# Designing a minibinder for corrinoid adenosyltransferase

The target is corrinoid adenosyltransferase from the Patescibacteria group.

Target sequence: MSIYTKFGDKGKTSLYGDKTVSKASLRVEAYGNLDELNSFLGIVLTELKDKKIKEDMLRIQNDLFEIGSSIASISTIKHRVLSQYLKKRVGEFEKEIDNLTKKLPELENFILPGGSVTGSRLHFARTVARRAERRIVSLAEKEQVLSEVLVYLNRLSDLLFMYARFINYKEKQKEIKWVSG

Starting binder: MSRREIRREFREYRRAFREFVRRIRRTRRSIPPDLRGPGSDEADAAFFADLAELFREVAREFLRELRS

Folding the sequences together gives this model.
């Protein structure tokens, strides 16, 4: 027999949509992306000087751990508790976004993601949060996922955008506008 | 679902809720005092009060289910 059998050449016995195999891979991807986001927020924390935002980030890091733990759990009761918690957290994010919006100039254009070291890292964290959300959406195609997790991650990316703007504003970094045409 | 199953489910929910809230409170208390912002204690109190109200809403749902 040859050292290669070509059995796998036709693609994916385990990839043709077997829910059990695909779910395990998708759970690993979802958890890994949440862990990456959480770890990157840790890097941002080393640069933050604003105590309120530091405290908020630590609370977010704990949330991401709770969400990651829920992906491995089959307990509908524990999922219900997490769902209620995340709903309240999203409300807190929305209030903070509203507060920051009042402190910042209105945007009439897209802005280039960048600015200070901290502002640029917050923009990057926003994109990592968006990627984590996409991995959770992929998982949701194969198993039940709390809709509140998706809402949480979506709103978190909005909050990180506003934090990036706010930090750049406080640090007197001009936001560079993108104008099509 | 039987009355016995409803009561068991509520006891499991209550236990899970208590364990979750204890864990969140412990994490919040572990944040060093010099990192806590102005109004942090008041915000925490309001947040946990809101969670307690959500618990009571679920408890009322279980009670309604037991009546039927």
């Amino acid at each position: 027999m040859s050292i290669y059998t070509k059995f796998g050449d036709k693609g994916k016995t385990s990839l043709y949509g077997d829910k059990t195999v695909s779910k395990a891979s998708l759970r690993v991807e979802a958890y890994g992306n949440l862990d990456e986001l959480n770890s990157f927020l840790g890097i941002v924390l080393t640069e933050l000087k604003d105590k309120k935002i530091k405290e908020d980030m630590l609370r977010i890091q704990n949330d991401l751990f709770e969400i990651g733990s829920s992906i491995a759990s089959i307990s509908t009761i524990k999922h219900r508790v997490l769902s209620q918690y995340l709903k309240k957290r999203v409300g807190e994010f929305e209030k903070e976004i509203d507060n920051l919006t009042k402190k910042l100039p209105e945007l009439e254009n897209f802005i280039l993601p960048g600015g200070s070291v901290t502002g640029s890292r917050l923009h990057f964290a926003r994109t990592v949060a968006r990627r984590a959300e996409r991995r959770i959406v992929s998982l949701a195609e194969k198993e039940q996922v709390l809709s509140e997790v998706l809402v949480y991650l979506n709103r978190l990316s909005d909050l990180l955008f506003m934090y990036a703007r706010f930090i750049n504003y406080k640090e007197k970094q001009k936001e560079i506008k993108w104008v099509s045409g | 679902m039987s009355r016995r199953e409803i009561r068991r489910e509520f006891r499991e929910y209550r236990r899970a809720f208590r364990e979750f809230v204890r864990r969140i409170r412990r994490t919040r208390r572990s944040i060093p005092p010099d990192l806590r912002g102005p109004g942090s204690d008041e915000a925490d109190a309001a947040f946990f009060a809101d969670l307690a109200e959500l618990f009571r809403e679920v408890a009322r749902e279980f009670l309604r289910e037991l009546r039927s």

Every structure and binding outcome here is computed rather than measured.

## L35F, L51M, L54F and E61H

Can you tell me whether mutating the binder's L to F at position 35, L to M at 51, L to F at 54 and E to H at 61 improves or worsens binding?

It greatly worsens predicted binding, so the starting design remains the incumbent, the best so far. In the binder's loop, F35 adds the target's L45 and L58 to its contact with K54. On the second helix, however, positions 51 and 54 leave target K88, and H61 loses the salt bridge to target R80. These losses may outweigh the gain.

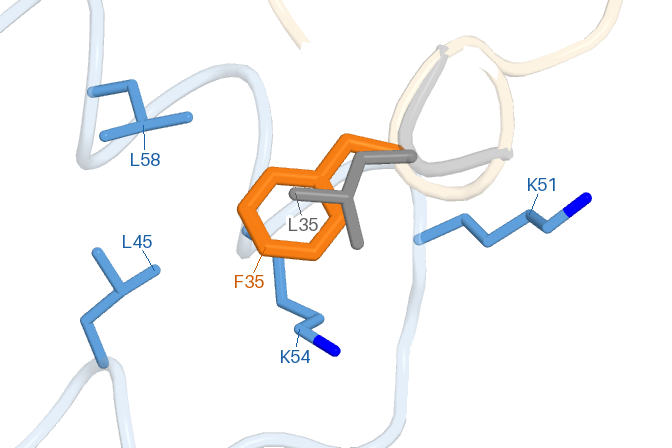
L to F at position 35 near target L45, K51, K54 and L58, with the old side chain gray, the new orange and target residues blue. These views use one predicted model apiece and draw its polar contacts as dashes; the discussion ignores those that don't recur across predictions.

## E9R, Y13N, R23N and I24Q

Do E to R at position 9, Y to N at 13, R to N at 23 and I to Q at 24 loosen the binder's hold?

Yes, the predicted hold is much reduced, and no reliable binding pose emerges. These first-helix mutations remove Y13, which rests against target I77, R80 and V81, along with R23 and I24, which both meet target E66. Any of these losses could matter.

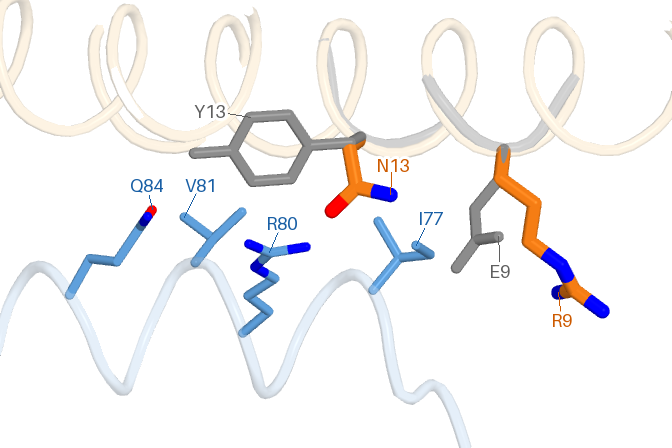
Y to N at position 13 and E to R at 9, overlaid on the incumbent's pose near target I77, R80, V81 and Q84.

## Y13S

What consequence does Y to S at position 13 have?

Predicted binding becomes far weaker. The binder's tyrosine covers target I77, R80 and V81 and hydrogen-bonds to Q84, whereas serine only grazes I77 and V81. Serine keeps a hydroxyl but apparently lacks the necessary reach and surface.

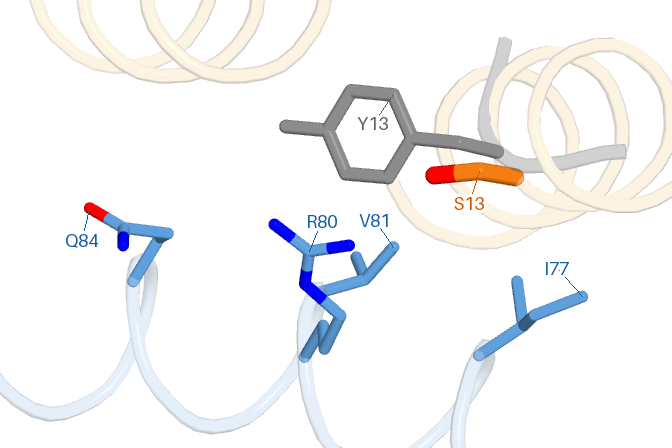
Y to S at position 13 beside target I77, R80, V81 and Q84.

## E12K, I24K, T27N and D50Y

Do E to K at position 12, I to K at 24, T to N at 27 and D to Y at 50 render the binder less effective?

Yes, it is predicted to be far less effective, with no dependable placement. In the incumbent, I24 lies against target E66 and Y85, T27 hydrogen-bonds to N62, and D50 meets K88. The added positive charge may suit this basic surface poorly, though no mutation is tested alone.

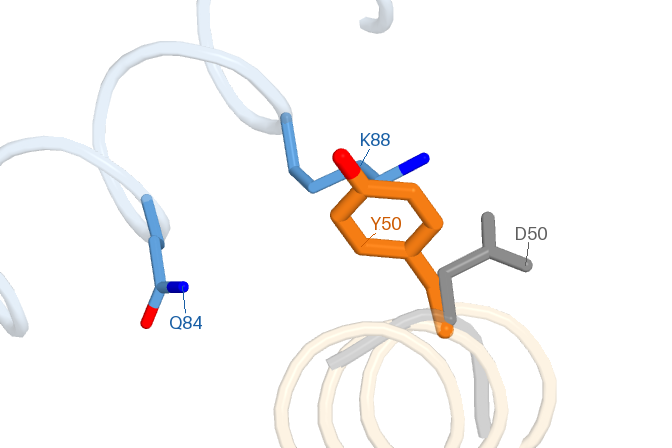
D to Y at position 50, overlaid on the incumbent's pose near target Q84 and K88.

## Y13Q, R23N, F47W and V58D

Do Y to Q at position 13, R to N at 23, F to W at 47 and V to D at 58 leave binding unchanged?

No, predicted binding drops sharply, and the pose is uncertain. Losing the binder's Y13 ring and R23 salt bridge could suffice. That leaves open whether tryptophan fits where F47 meets target Y85, K88, R89 and E92, or aspartate where V58 meets R80.

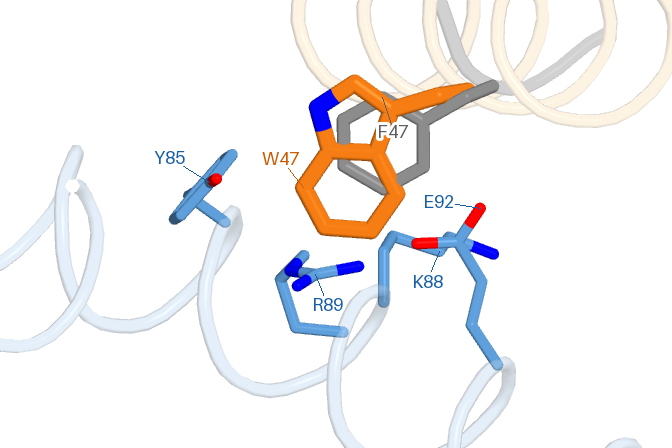
F to W at position 47, overlaid on the incumbent's pose near target Y85, K88, R89 and E92.

## F20Q

Does F to Q at position 20 improve or worsen binding?

It worsens predicted binding severely, leaving no trustworthy pose. The binder's F20 sits against target E66, V81, L82 and Y85. This largely hydrophobic patch probably needs a nonpolar surface that glutamine's amide cannot supply.

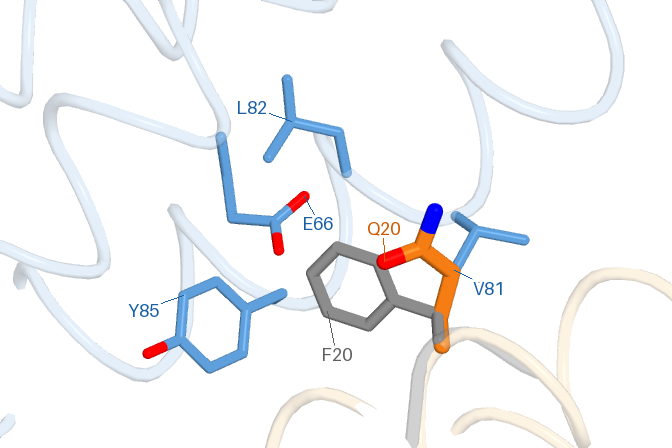
F to Q at position 20, overlaid on the incumbent's pose near target E66, V81, L82 and Y85.

## A16P, L35M, R36W and F47I

May I ask whether A to P at position 16, L to M at 35, R to W at 36 and F to I at 47 reduce the hold?

Yes, the modelled hold falls steeply, and the binder finds no convincing position. Proline may distort its first helix, tryptophan cannot replace R36's salt bridge to target E55, and isoleucine lacks F47's broad ring.

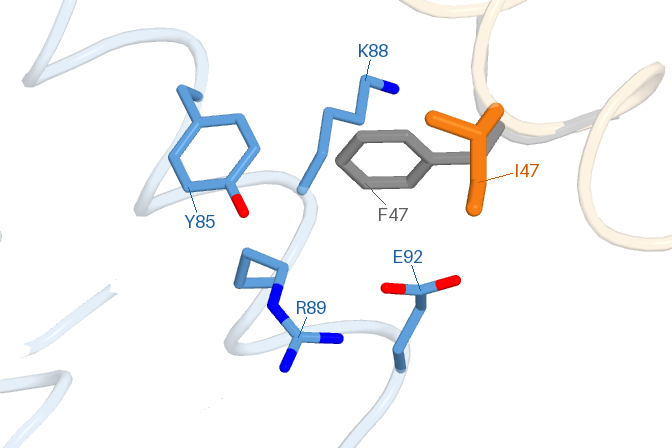
F to I at position 47, overlaid on the incumbent's pose near target Y85, K88, R89 and E92.

## R23S

What does R to S at position 23 do to binding?

Binding is predicted to become much weaker. The binder's arginine forms a salt bridge with target E66, which short, neutral serine hardly reaches, and neighbouring I24 also leaves E66. The charge pair appears important.

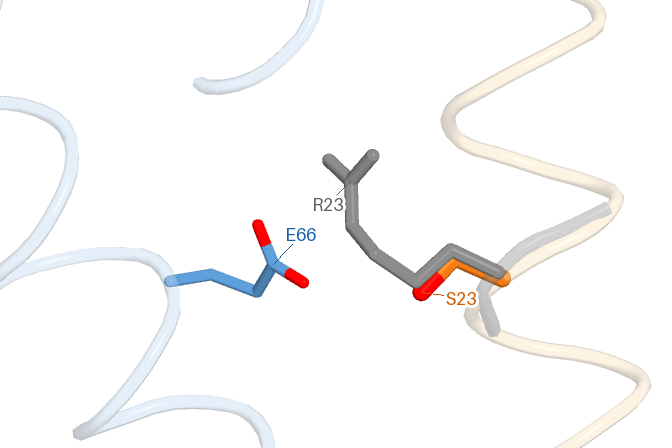
R to S at position 23 beside target E66.

## E9V, E12K, L35Y and F47D

Do E to V at position 9, E to K at 12, L to Y at 35 and F to D at 47 make the binder less effective?

Yes, much less effective in the prediction, which yields no credible pose. The binder's E9 and E12 only skim target I77, while L35 touches K54. Replacing the extensively packed F47 with a small acid is a plausible cause, though unproven.

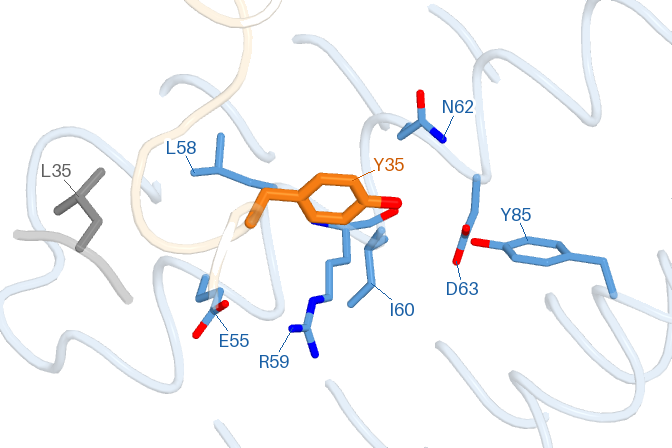
L to Y at position 35, overlaid on the incumbent's pose near target E55, L58, R59 and N62.

## S40D

Does S to D at position 40 leave binding unchanged?

Yes, predicted binding is about the same, and the incumbent stays. The binder trades a hydrogen bond to target E55 for a negative charge beside that acid. The hydrogen bond seems dispensable, and nearby target R59 may offset the repulsion.

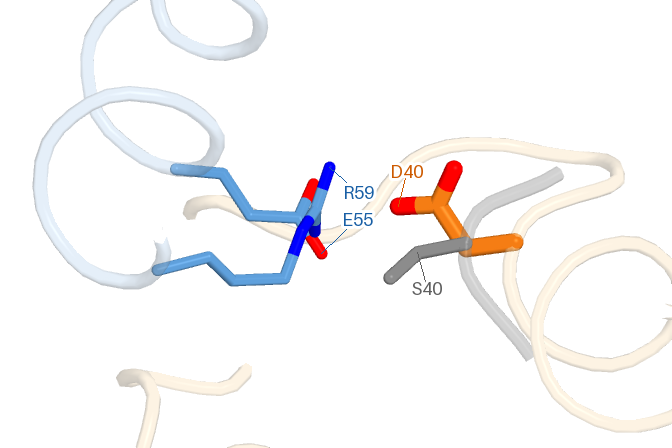
S to D at position 40 beside target E55 and R59.

## L54I

Can you tell me whether L to I at position 54 helps or hurts?

It improves predicted binding, and this variant becomes the incumbent. Both side chains touch target Q84 and K88. Elsewhere, the binder's Y13 gains packing against Q84 and D50 gains a salt bridge to K88, while I24 leaves E66. That bridge also appears in poorer variants, so the contacts do not fully explain the gain.

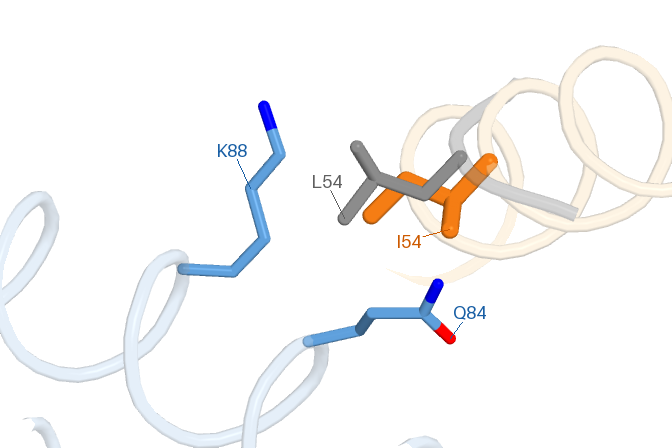
L to I at position 54 beside target Q84 and K88.

## E9D, F20Q, R23K and L35F

Do E to D at position 9, F to Q at 20, R to K at 23 and L to F at 35 weaken the hold?

Yes, the predicted hold is drastically reduced, with no well-defined pose. Glutamine at binder position 20 was already damaging alone, so this says little about whether lysine can replace arginine opposite target E66.

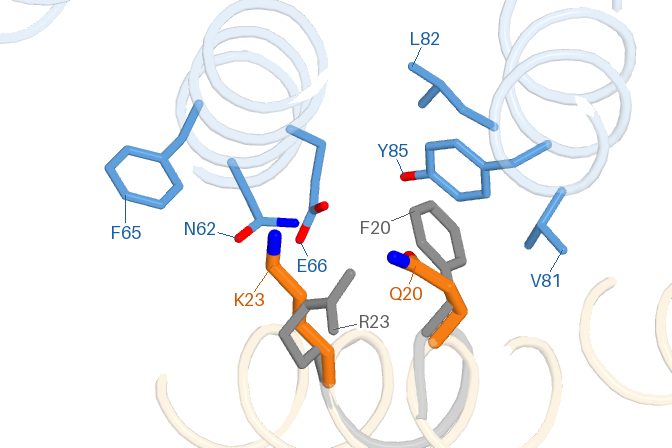
F to Q at position 20 and R to K at 23, overlaid on the incumbent's pose near target E66, V81, L82 and Y85.

## E19D, D34E, A43R and V58T

What follows from E to D at position 19, D to E at 34, A to R at 43 and V to T at 58?

Predicted binding becomes stronger, and all four mutations join I54 in the new incumbent. Where alanine made no lasting contact, the binder's R43 forms a salt bridge with target E55 and lies against K52, despite the positive charges of K52 and R59. T58 trades packing on target R80 for a hydrogen bond to Q84. E34 loses a backbone hydrogen bond to target K51, and D19 stays off the interface. The new polar bonds may explain the gain, but neither is isolated.

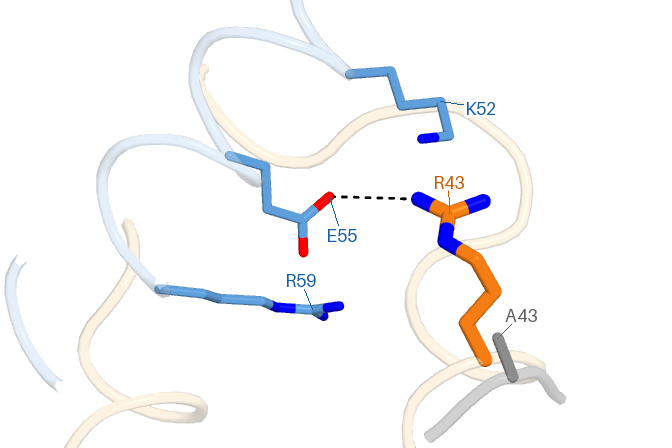
A to R at position 43 beside target K52, E55 and R59.

## E12L, R43A, F47M and E61Q

Do E to L at position 12, R to A at 43, F to M at 47 and E to Q at 61 render the binder less effective?

Yes, it is predicted to be less effective. The binder's L12 gains packing on target I77, but A43 gives up the bridge to E55, although binder R28 forms one instead. M47 keeps only target Y85, and Q61 holds R80 by a hydrogen bond in place of a salt bridge. The losses probably add up.

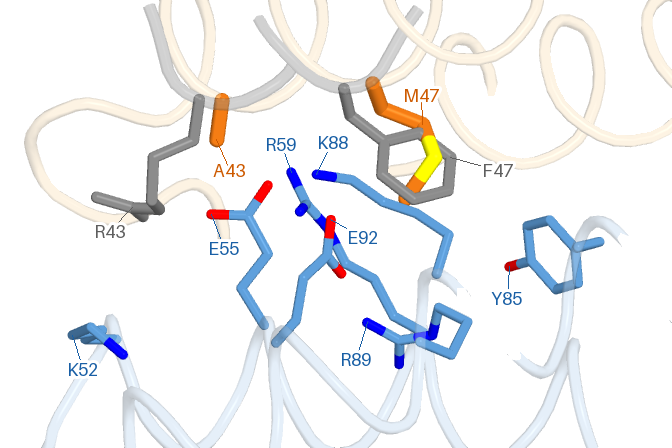
F to M at position 47 and R to A at 43 near target K52, E55, R59, Y85, K88, R89 and E92.

## Y13L, A16L, R36L and L51M

Is binding unchanged by Y to L at position 13, A to L at 16, R to L at 36 and L to M at 51?

No, computed binding falls a long way, and no reliable pose remains. The binder's L13 cannot reproduce tyrosine's hydrogen bond to target Q84, and L16 may crowd target I77, K78 and V81. Effects at 36 and 51 cannot be separated from these.

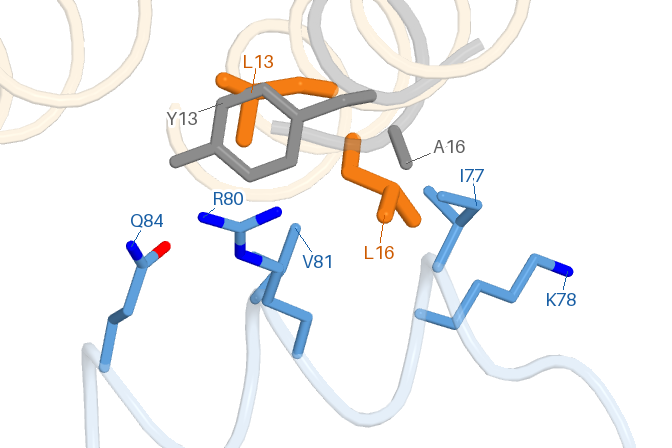
Y to L at position 13 and A to L at 16, overlaid on the incumbent's pose near target I77, K78, R80, V81 and Q84.

## F17H, I31V, E34F and G37K

Do F to H at position 17, I to V at 31, E to F at 34 and G to K at 37 improve or worsen binding?

They worsen predicted binding substantially. The binder's H17 still touches target V81, but V31 loses L58, F34 finds no stable partner, and K37 lacks glycine's backbone hydrogen bond to E55. Binder R43 also leaves target K52. The loop may depend on a backbone shape that glycine permits.

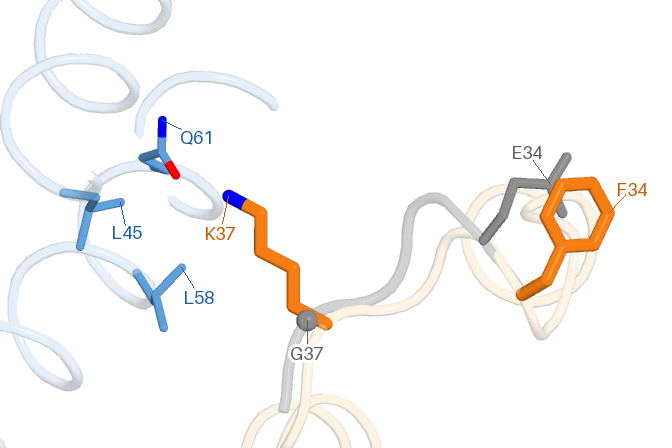
G to K at position 37 and E to F at 34 near target L45, L58 and Q61, with the old binder overlaid on the new pose.

## What this target wants

The best design carries D19, E34, R43, I54 and T58. It has a confidently modelled interface and is predicted to bind far better than the start.

Final binder: MSRREIRREFREYRRAFRDFVRRIRRTRRSIPPELRGPGSDERDAAFFADLAEIFRETAREFLRELRS

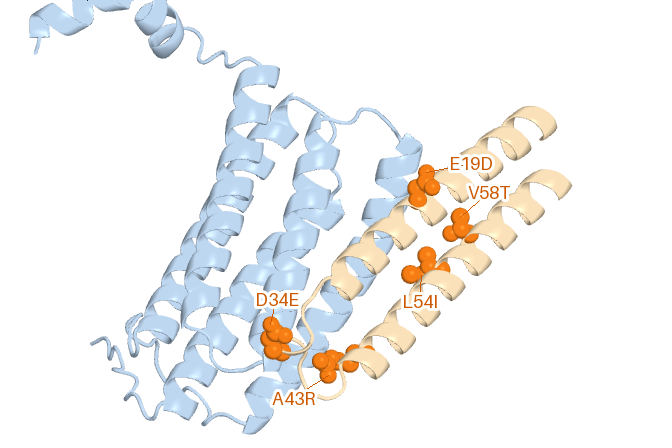
The final complex, with the target pale blue, the binder pale orange and side chains that differ from the start as orange spheres.

The predictions most clearly favor three residues on the binder's first helix: Y13 for packing and hydrogen bonding around target V81 and Q84, F20 for the hydrophobic V81, L82 and Y85 patch, and R23 to pair with E66. On the second helix, they prefer isoleucine to leucine at 54.

Combined mutations give weaker support for a ring at binder position 47 against target Y85, arginine at 43 facing E55, threonine at 58 facing Q84, and an acid at 61 facing R80. They also favor keeping the binder's loop residues I31 and G37, while position 40 tolerates aspartate.

The predictions argue against swapping the rings at 13 and 20 for smaller polar side chains, removing the charge at 23, or, more tentatively, putting proline in the first helix.